Target: MKKKKTTMFDMGARSMAEKLLPVVDNFERAMLAAPADGEGKAFAEGITMIYNQMTKTLEDLGVKAIDCVGKEFDPNFHNAVMHIEDENLGENVVAEELLKGYMYKDTVLRHSMVKVAN
Starting binder: MEEYLRYAEEFLSDLRDVVEEFREDLDELEDDDDEDDREALEALVTRFEKLVAIYERAKALVEAAKRRS

Co-folded model of the target and the binder:
Amino acid sequence: MKKKKTTMFDMGARSMAEKLLPVVDNFERAMLAAPADGEGKAFAEGITMIYNQMTKTLEDLGVKAIDCVGKEFDPNFHNAVMHIEDENLGENVVAEELLKGYMYKDTVLRHSMVKVAN
Amino acid sequence: MEEYLRYAEEFLSDLRDVVEEFREDLDELEDDDDEDDREALEALVTRFEKLVAIYERAKALVEAAKRRS
Repeated sequence: MKKKKTTMFDMGARSMAEKLLPVVDNFERAMLAAPADGEGKAFAEGITMIYNQMTKTLEDLGVKAIDCVGKEFDPNFHNAVMHIEDENLGENVVAEELLKGYMYKDTVLRHSMVKVAN
Repeated sequence: MEEYLRYAEEFLSDLRDVVEEFREDLDELEDDDDEDDREALEALVTRFEKLVAIYERAKALVEAAKRRS
């Protein structure tokens, strides 16, 4: 074997992270709907703290969000699911992130789903 | 608040289901030379299980308080 074998921990952590990404997506959407004022605010802040602990755990494992908006489209990291015409922007630029992509250490865990400007 | 709690319950159910899958997958691993990795995965699953339990407890307390006020 010319390269260090992927450990059982790495395989398990990657699998766990991959399965958690839709849950993270849903938490992030729910946080946008959270009550900003009134009696539900403290509970919503508590949920945000739990979300932050979850994402911190993922970061400690080596899971990081792909920063894509405003960057050149790169099929190694992004899936273009929509193209738009925006003559004010350069060609092949990520105009919008539709689904957040993630890296696990040096590998892509999930590609960003993006709109690309032409 | 009540609508937000419904959304939160749906997302918690998804989290719980995924974490239960992690536990099941961990329990199915063969016992072999990777005991240290298995212990690390156990700690990771437990950490997520604790997050689920904390959220459920906080939600239940808020719901109980609202029903009695």

The target is the protein GrpE from Lachnospiraceae, or possibly one domain of it; GrpE proteins help Hsp70 chaperones exchange their bound nucleotide. The starting binder is a minibinder, a small designed protein made of two helices joined by an acidic loop. Every structure and every binding effect described here is computed, not measured at the bench.

The site is a largely greasy face built from the target's helices. At one end lie the target's M8 and F9, with G12 and M16 close by. In the middle, L20, V23 and F27 line one side, and I50, M54 and T57 the other. At the far end, A30, P35, F43 and I47 form a second hydrophobic patch. Charged residues sit around this surface: K19, E39 and D60.

The binder's first helix runs from the F43 patch, where its Y4 and L5 sit, to K19, which its E21 meets in a salt bridge. The second helix runs back the other way. Its D37 and L41 lie against M8 and F9, F48 against L20 and T57, L51 and Y55 against I50, and V62 against F43. R47 forms a hydrogen bond to T57 and a salt bridge with D60. This binder is the first template.

The first mutant is D33L, in the loop between the helices. D33 has no steady contact with the target. The modelled interaction gets weaker, and the template stays as it was. L33 does rest on the target's M8, as a greasy side chain might, but the binder's D34 and D37 both lose their contacts with that residue. The likely reason is that the new contact displaces the old ones.

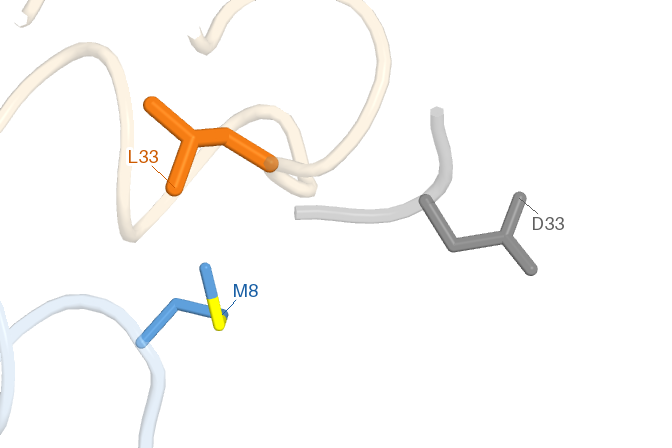
D33L beside the target's M8, with the old side chain gray, the new one orange, the target's residue blue, and the old binder laid onto the new pose. The close-ups each come from a single predicted structure, whose polar contacts are dashed; a bond that most other predictions lack is treated as absent in the text.

Next comes V45A/V62E/K66R, all on the second helix. V45 packs against the target's M16, V62 against F43 and K66 against E39. Computed binding hardly changes, and the template is kept. A45 loses its steady contact, E62 still lies on F43, and R66 only grazes E39, though its positive charge is retained. The binder's F48 gains M16 while F22 loses K19 and L20, so small gains and losses may cancel. The three effects cannot be separated.

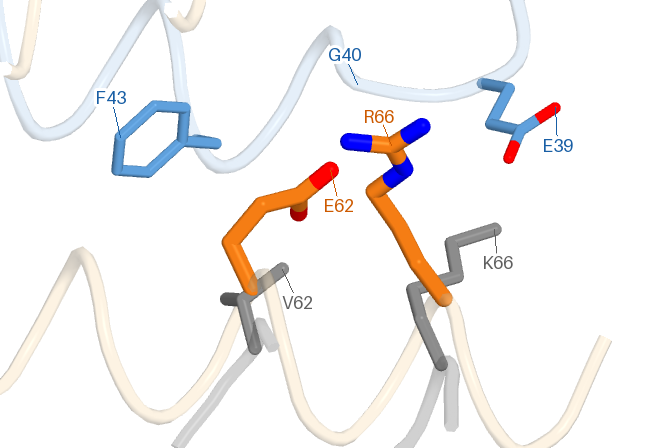
V62E and K66R near the target's E39, G40 and F43.

Y55T replaces a large aromatic residue on the second helix with a small polar one. Y55 packs on the target's I47 and I50. Predicted affinity is higher, and this mutant becomes the template. T55 keeps only I50, but the binder's F11 now reaches I47, I50 and Y51. A plausible reading is that the smaller side chain leaves room for F11, which outweighs the loss of D14's hydrogen bond to N26.

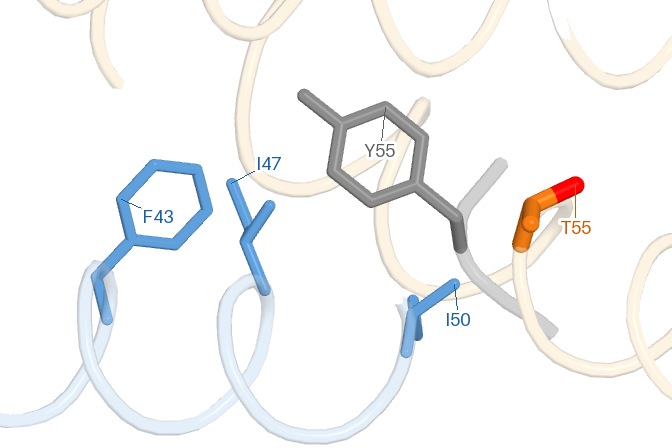
Y55T beside the target's F43, I47 and I50.

Y7W/D14E/E21Q changes the first helix in three places. Y7 packs on the target's A30, D14 lies against V23, and E21 holds K19 by a salt bridge. Computed binding goes down sharply, so the Y55T template stands. The binder takes up a different pose, in which W7 sits on P22 and V23, E14 has only slight contact with M16 and K19, and Q21 has no steady partner. Glutamine is uncharged, so the salt bridge cannot survive, but the share of each replacement in the loss is unknown.

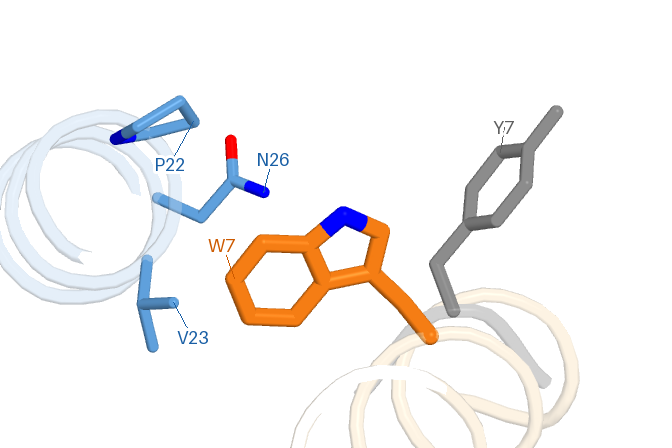
Y7W near the target's P22, V23 and N26, with the old binder laid onto the new pose.

Y4F/V18P/L41F touches both helices. Y4 packs among the target's A33, A34, P35, F43 and A44, V18 on K19 and L20, and L41 on M8, F9 and G12. The modelled interaction gets far weaker, and the template does not change. The model no longer settles on a reliable placement, so there are no new contacts to read. Proline tends to disrupt helices, which makes V18P a suspect, though nothing here isolates it.

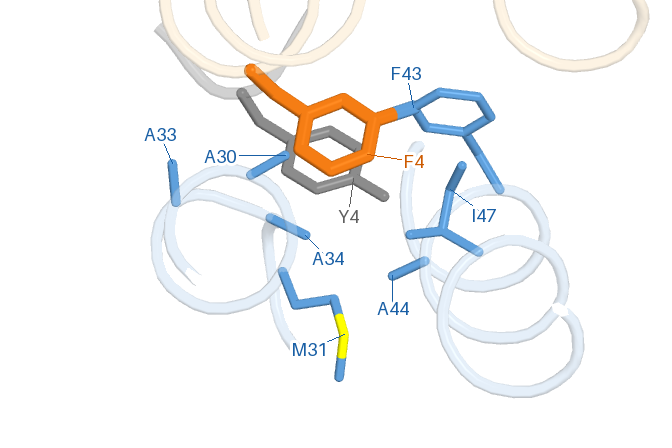
Y4F near the target's A30, M31, A33, A34, F43, A44 and I47.

L12F enlarges a residue of the first helix that just grazes the target's I50. Predicted affinity stays about level, and the template is retained. F12 packs on both I47 and I50, as a larger hydrophobic ring can, but the neighboring F11 gives up I47. The gain is probably offset by that loss.

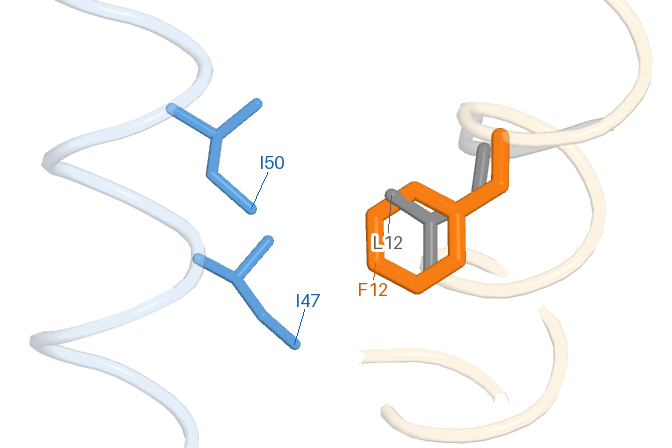
L12F beside the target's I47 and I50.

Y4F is now made alone, removing only a hydroxyl group from the residue lodged among A33, A34, P35, F43 and A44. Predicted affinity is lower, and the template remains Y55T. F4 settles on the target's V23, N26 and F27 instead, and F11 loses I47 and I50. The polar hydroxyl probably helps to keep the ring in its original place, though the contacts do not show how.

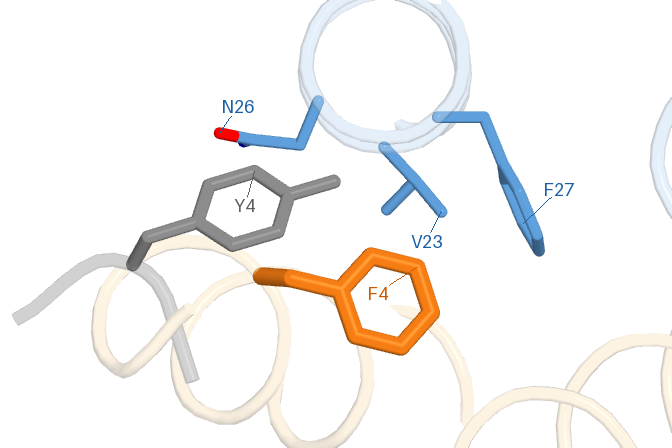
Y4F near the target's V23, N26 and F27, with the old binder laid onto the new pose.

F48M exchanges an aromatic ring in the middle of the second helix for a flexible, unbranched side chain. F48 packs on the target's L20 and T57. Computed binding falls steeply, and the template is unchanged. No trustworthy arrangement of the two proteins emerges. Methionine is also hydrophobic, so greasiness alone does not seem to be enough here; the ring itself may matter.

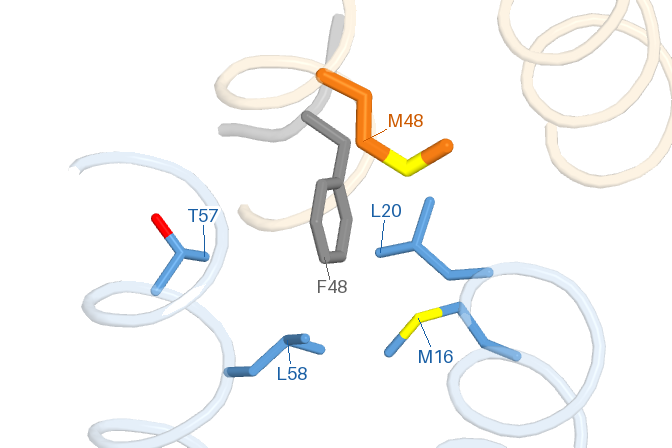
F48M near the target's M16, L20, T57 and L58.

D14M/D37Y/F48Y revisits that position with two further replacements. D14 lies against the target's V23, D37 packs on M8 and F9 and hydrogen-bonds to their backbone, and F48 has the contacts just described. The modelled interaction is much weaker, and the template is carried on. Again the binder finds no dependable position. Tyrosine keeps the ring but adds a polar group in a greasy setting, which may hurt, yet the blame cannot be divided among the three.

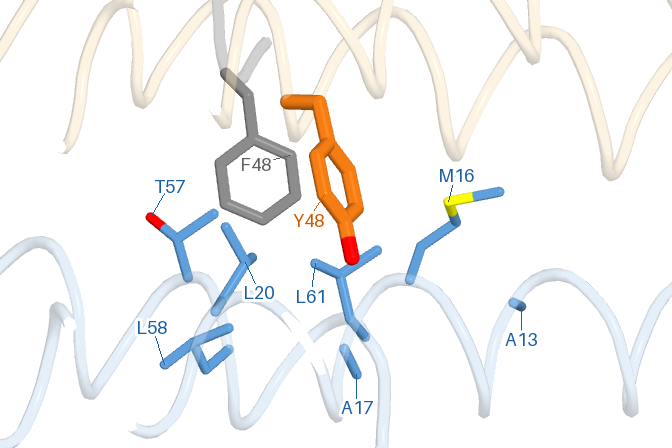
F48Y near the target's A13, M16, A17, L20, T57, L58 and L61.

E9K reverses a charge on the first helix at a residue with no steady contact with the target. Predicted affinity drops, and the template holds. K9 has no steady contact either. Elsewhere Y7 gains A33 and L15 gains V23, while F11 loses Y51 and L44 loses F9. These mixed shifts do not explain the result.

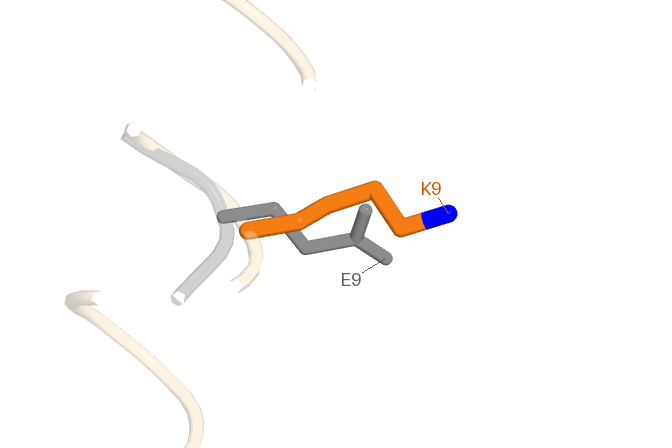
E9K on the binder's first helix, with no target residue close enough to be drawn.

R47E also reverses a charge, this time at the interface. R47 packs on the target's T57, hydrogen-bonds to it, and forms a salt bridge with D60. Computed binding goes down, and the template is not replaced. E47 keeps T57 but loses the salt bridge, and like charges now face each other at D60, which probably accounts for at least part of the loss.

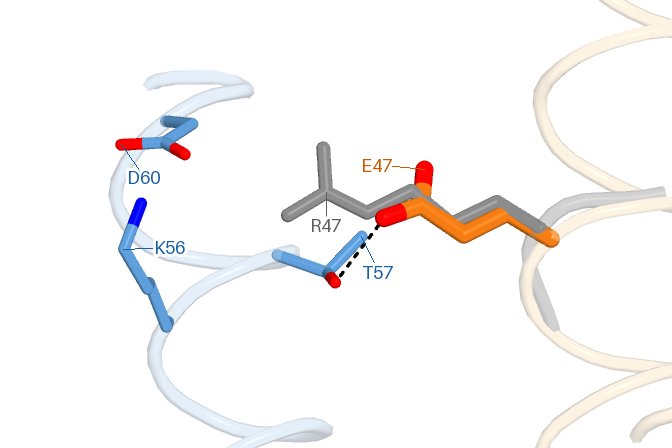
R47E near the target's K56, T57 and D60.

A40V adds bulk near the start of the second helix, where A40 packs on the target's F9. The modelled interaction becomes far weaker, and the template stays. The prediction gives no clear binding pose. Valine is only modestly larger than alanine, so the likely inference is that space against F9 is tight.

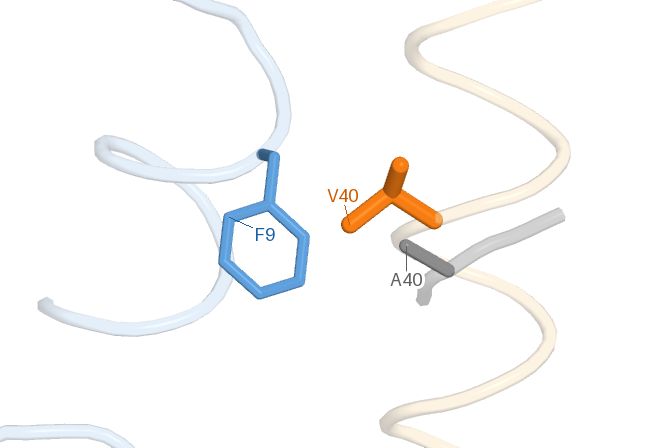
A40V beside the target's F9.

L51F puts a ring where a leucine packs on the target's I50, Q53 and M54. Predicted affinity is lower, and the template is kept. F51 touches the same residues, but F11 loses I47 and I50 across the interface. The bulkier ring may crowd its surroundings, so that its own contacts survive at a neighbor's expense.

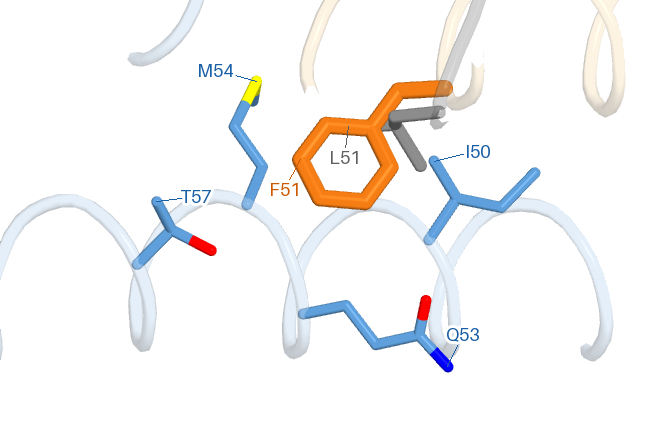
L51F near the target's I50, Q53, M54 and T57.

F11I/I54R/A58L combines a smaller hydrophobic residue on the first helix with two larger ones on the second. F11 packs widely, on the target's V23, F27, I47, I50, Y51 and M54; I54 packs on I50; A58 barely reaches F43 and I50. Computed binding goes up, and the triple mutant becomes the template. I11 now sits on N26 and F27, R54 hydrogen-bonds to Q53, and L58 covers F43, G46 and I47. L58 may fill space that I11 gives up near I47, but the gain belongs to the set.

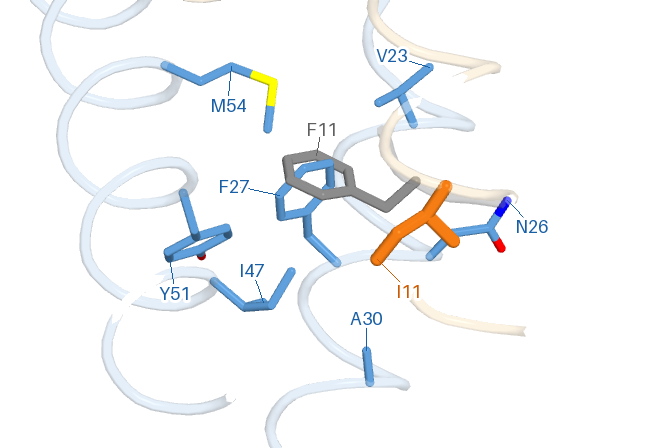
F11I near the target's V23, N26, F27, A30, I47, Y51 and M54.

L5M replaces one hydrophobic residue with another on the first helix, where L5 packs on the target's F43. The predicted interaction is essentially unchanged, and the triple mutant remains the template. M5 also packs on F43, Y4 gains A44, and Y7 gains a hydrogen bond to N26. The similar size and greasiness of the two side chains probably explain the tolerance.

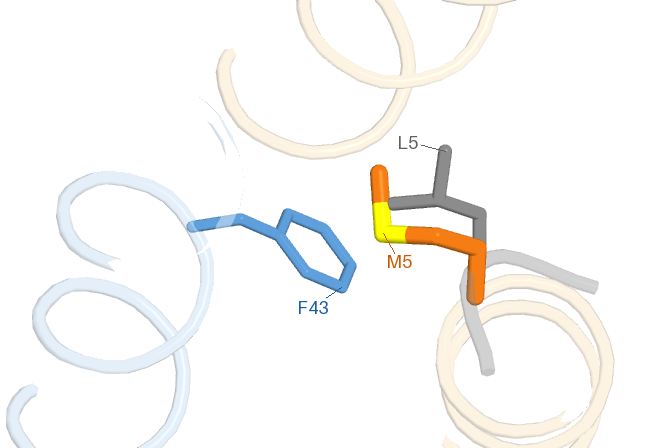
L5M beside the target's F43.

D37S shortens an acidic residue at the start of the second helix. D37 packs on the target's M8 and F9 and hydrogen-bonds to the backbone of F9. Predicted affinity is much the same, and the template does not move. S37 keeps all of these contacts, while F48 loses M16. The negative charge seems dispensable here, provided a small polar side chain remains.

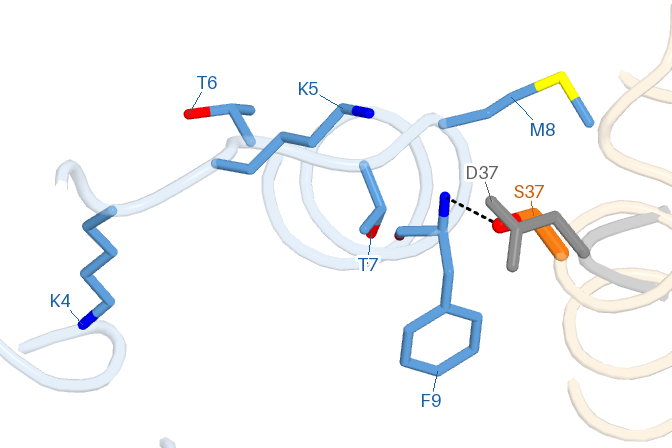
D37S near the target's K4, K5, T6, T7, M8 and F9.

A8V adds bulk on the first helix, where A8 packs on the target's F43. Predicted affinity rises, and this mutant becomes the template. Yet V8 only brushes I47, the contact with F43 is gone, and L12 loses I47 as well. The listed contacts do not explain the gain.

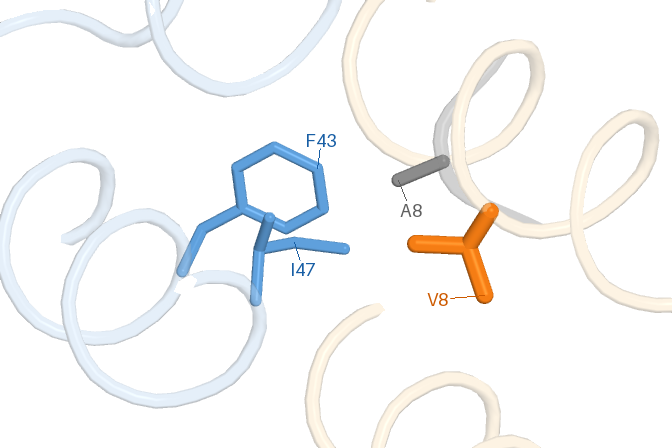
A8V near the target's F43 and I47.

The best design overall is therefore the starting binder with Y55T, F11I/I54R/A58L and A8V, and its predicted binding is far stronger than that of the start.

Final binder: MEEYLRYVEEILSDLRDVVEEFREDLDELEDDDDEDDREALEALVTRFEKLVARTERLKALVEAAKRRS

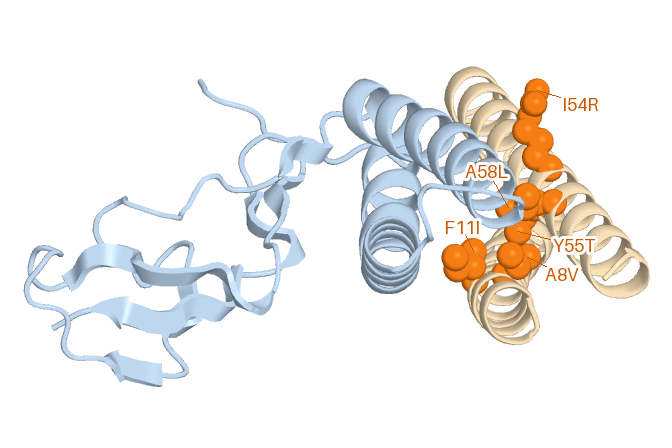
The whole final complex, with the target pale blue, the binder pale orange, and the side chains that differ from the start shown as orange spheres.

For this target, the predictions favor a binder that covers the long greasy face while keeping its few polar anchors. The clearest demand is at position 48, against L20 and T57: phenylalanine is favored, methionine alone is heavily penalized, and tyrosine fails in company with other replacements. Position 40 calls for a small residue against F9, since even valine is costly. Position 51 prefers leucine to phenylalanine, and position 4 prefers tyrosine to phenylalanine beside P35 and F43.

Charge matters as well. Position 47 favors arginine, which can pair with D60, and glutamate there is best avoided. E21 offers a matching partner for K19, although its loss was seen only alongside other changes. Acidic residues at 9 and 33 are preferred to the lysine and leucine tried there, even though neither touches the target steadily.

Toward I47, I50 and F43, the predictions favor threonine at 55 and, as a set, isoleucine at 11, arginine at 54 and leucine at 58. Valine at 8 also helps, for reasons the contacts leave open. Positions 5, 12 and 37 tolerate the single replacements M, F and S. The broader lesson is to judge a new side chain by what its neighbors keep: added bulk or grease can gain a contact of its own and still weaken the predicted interface.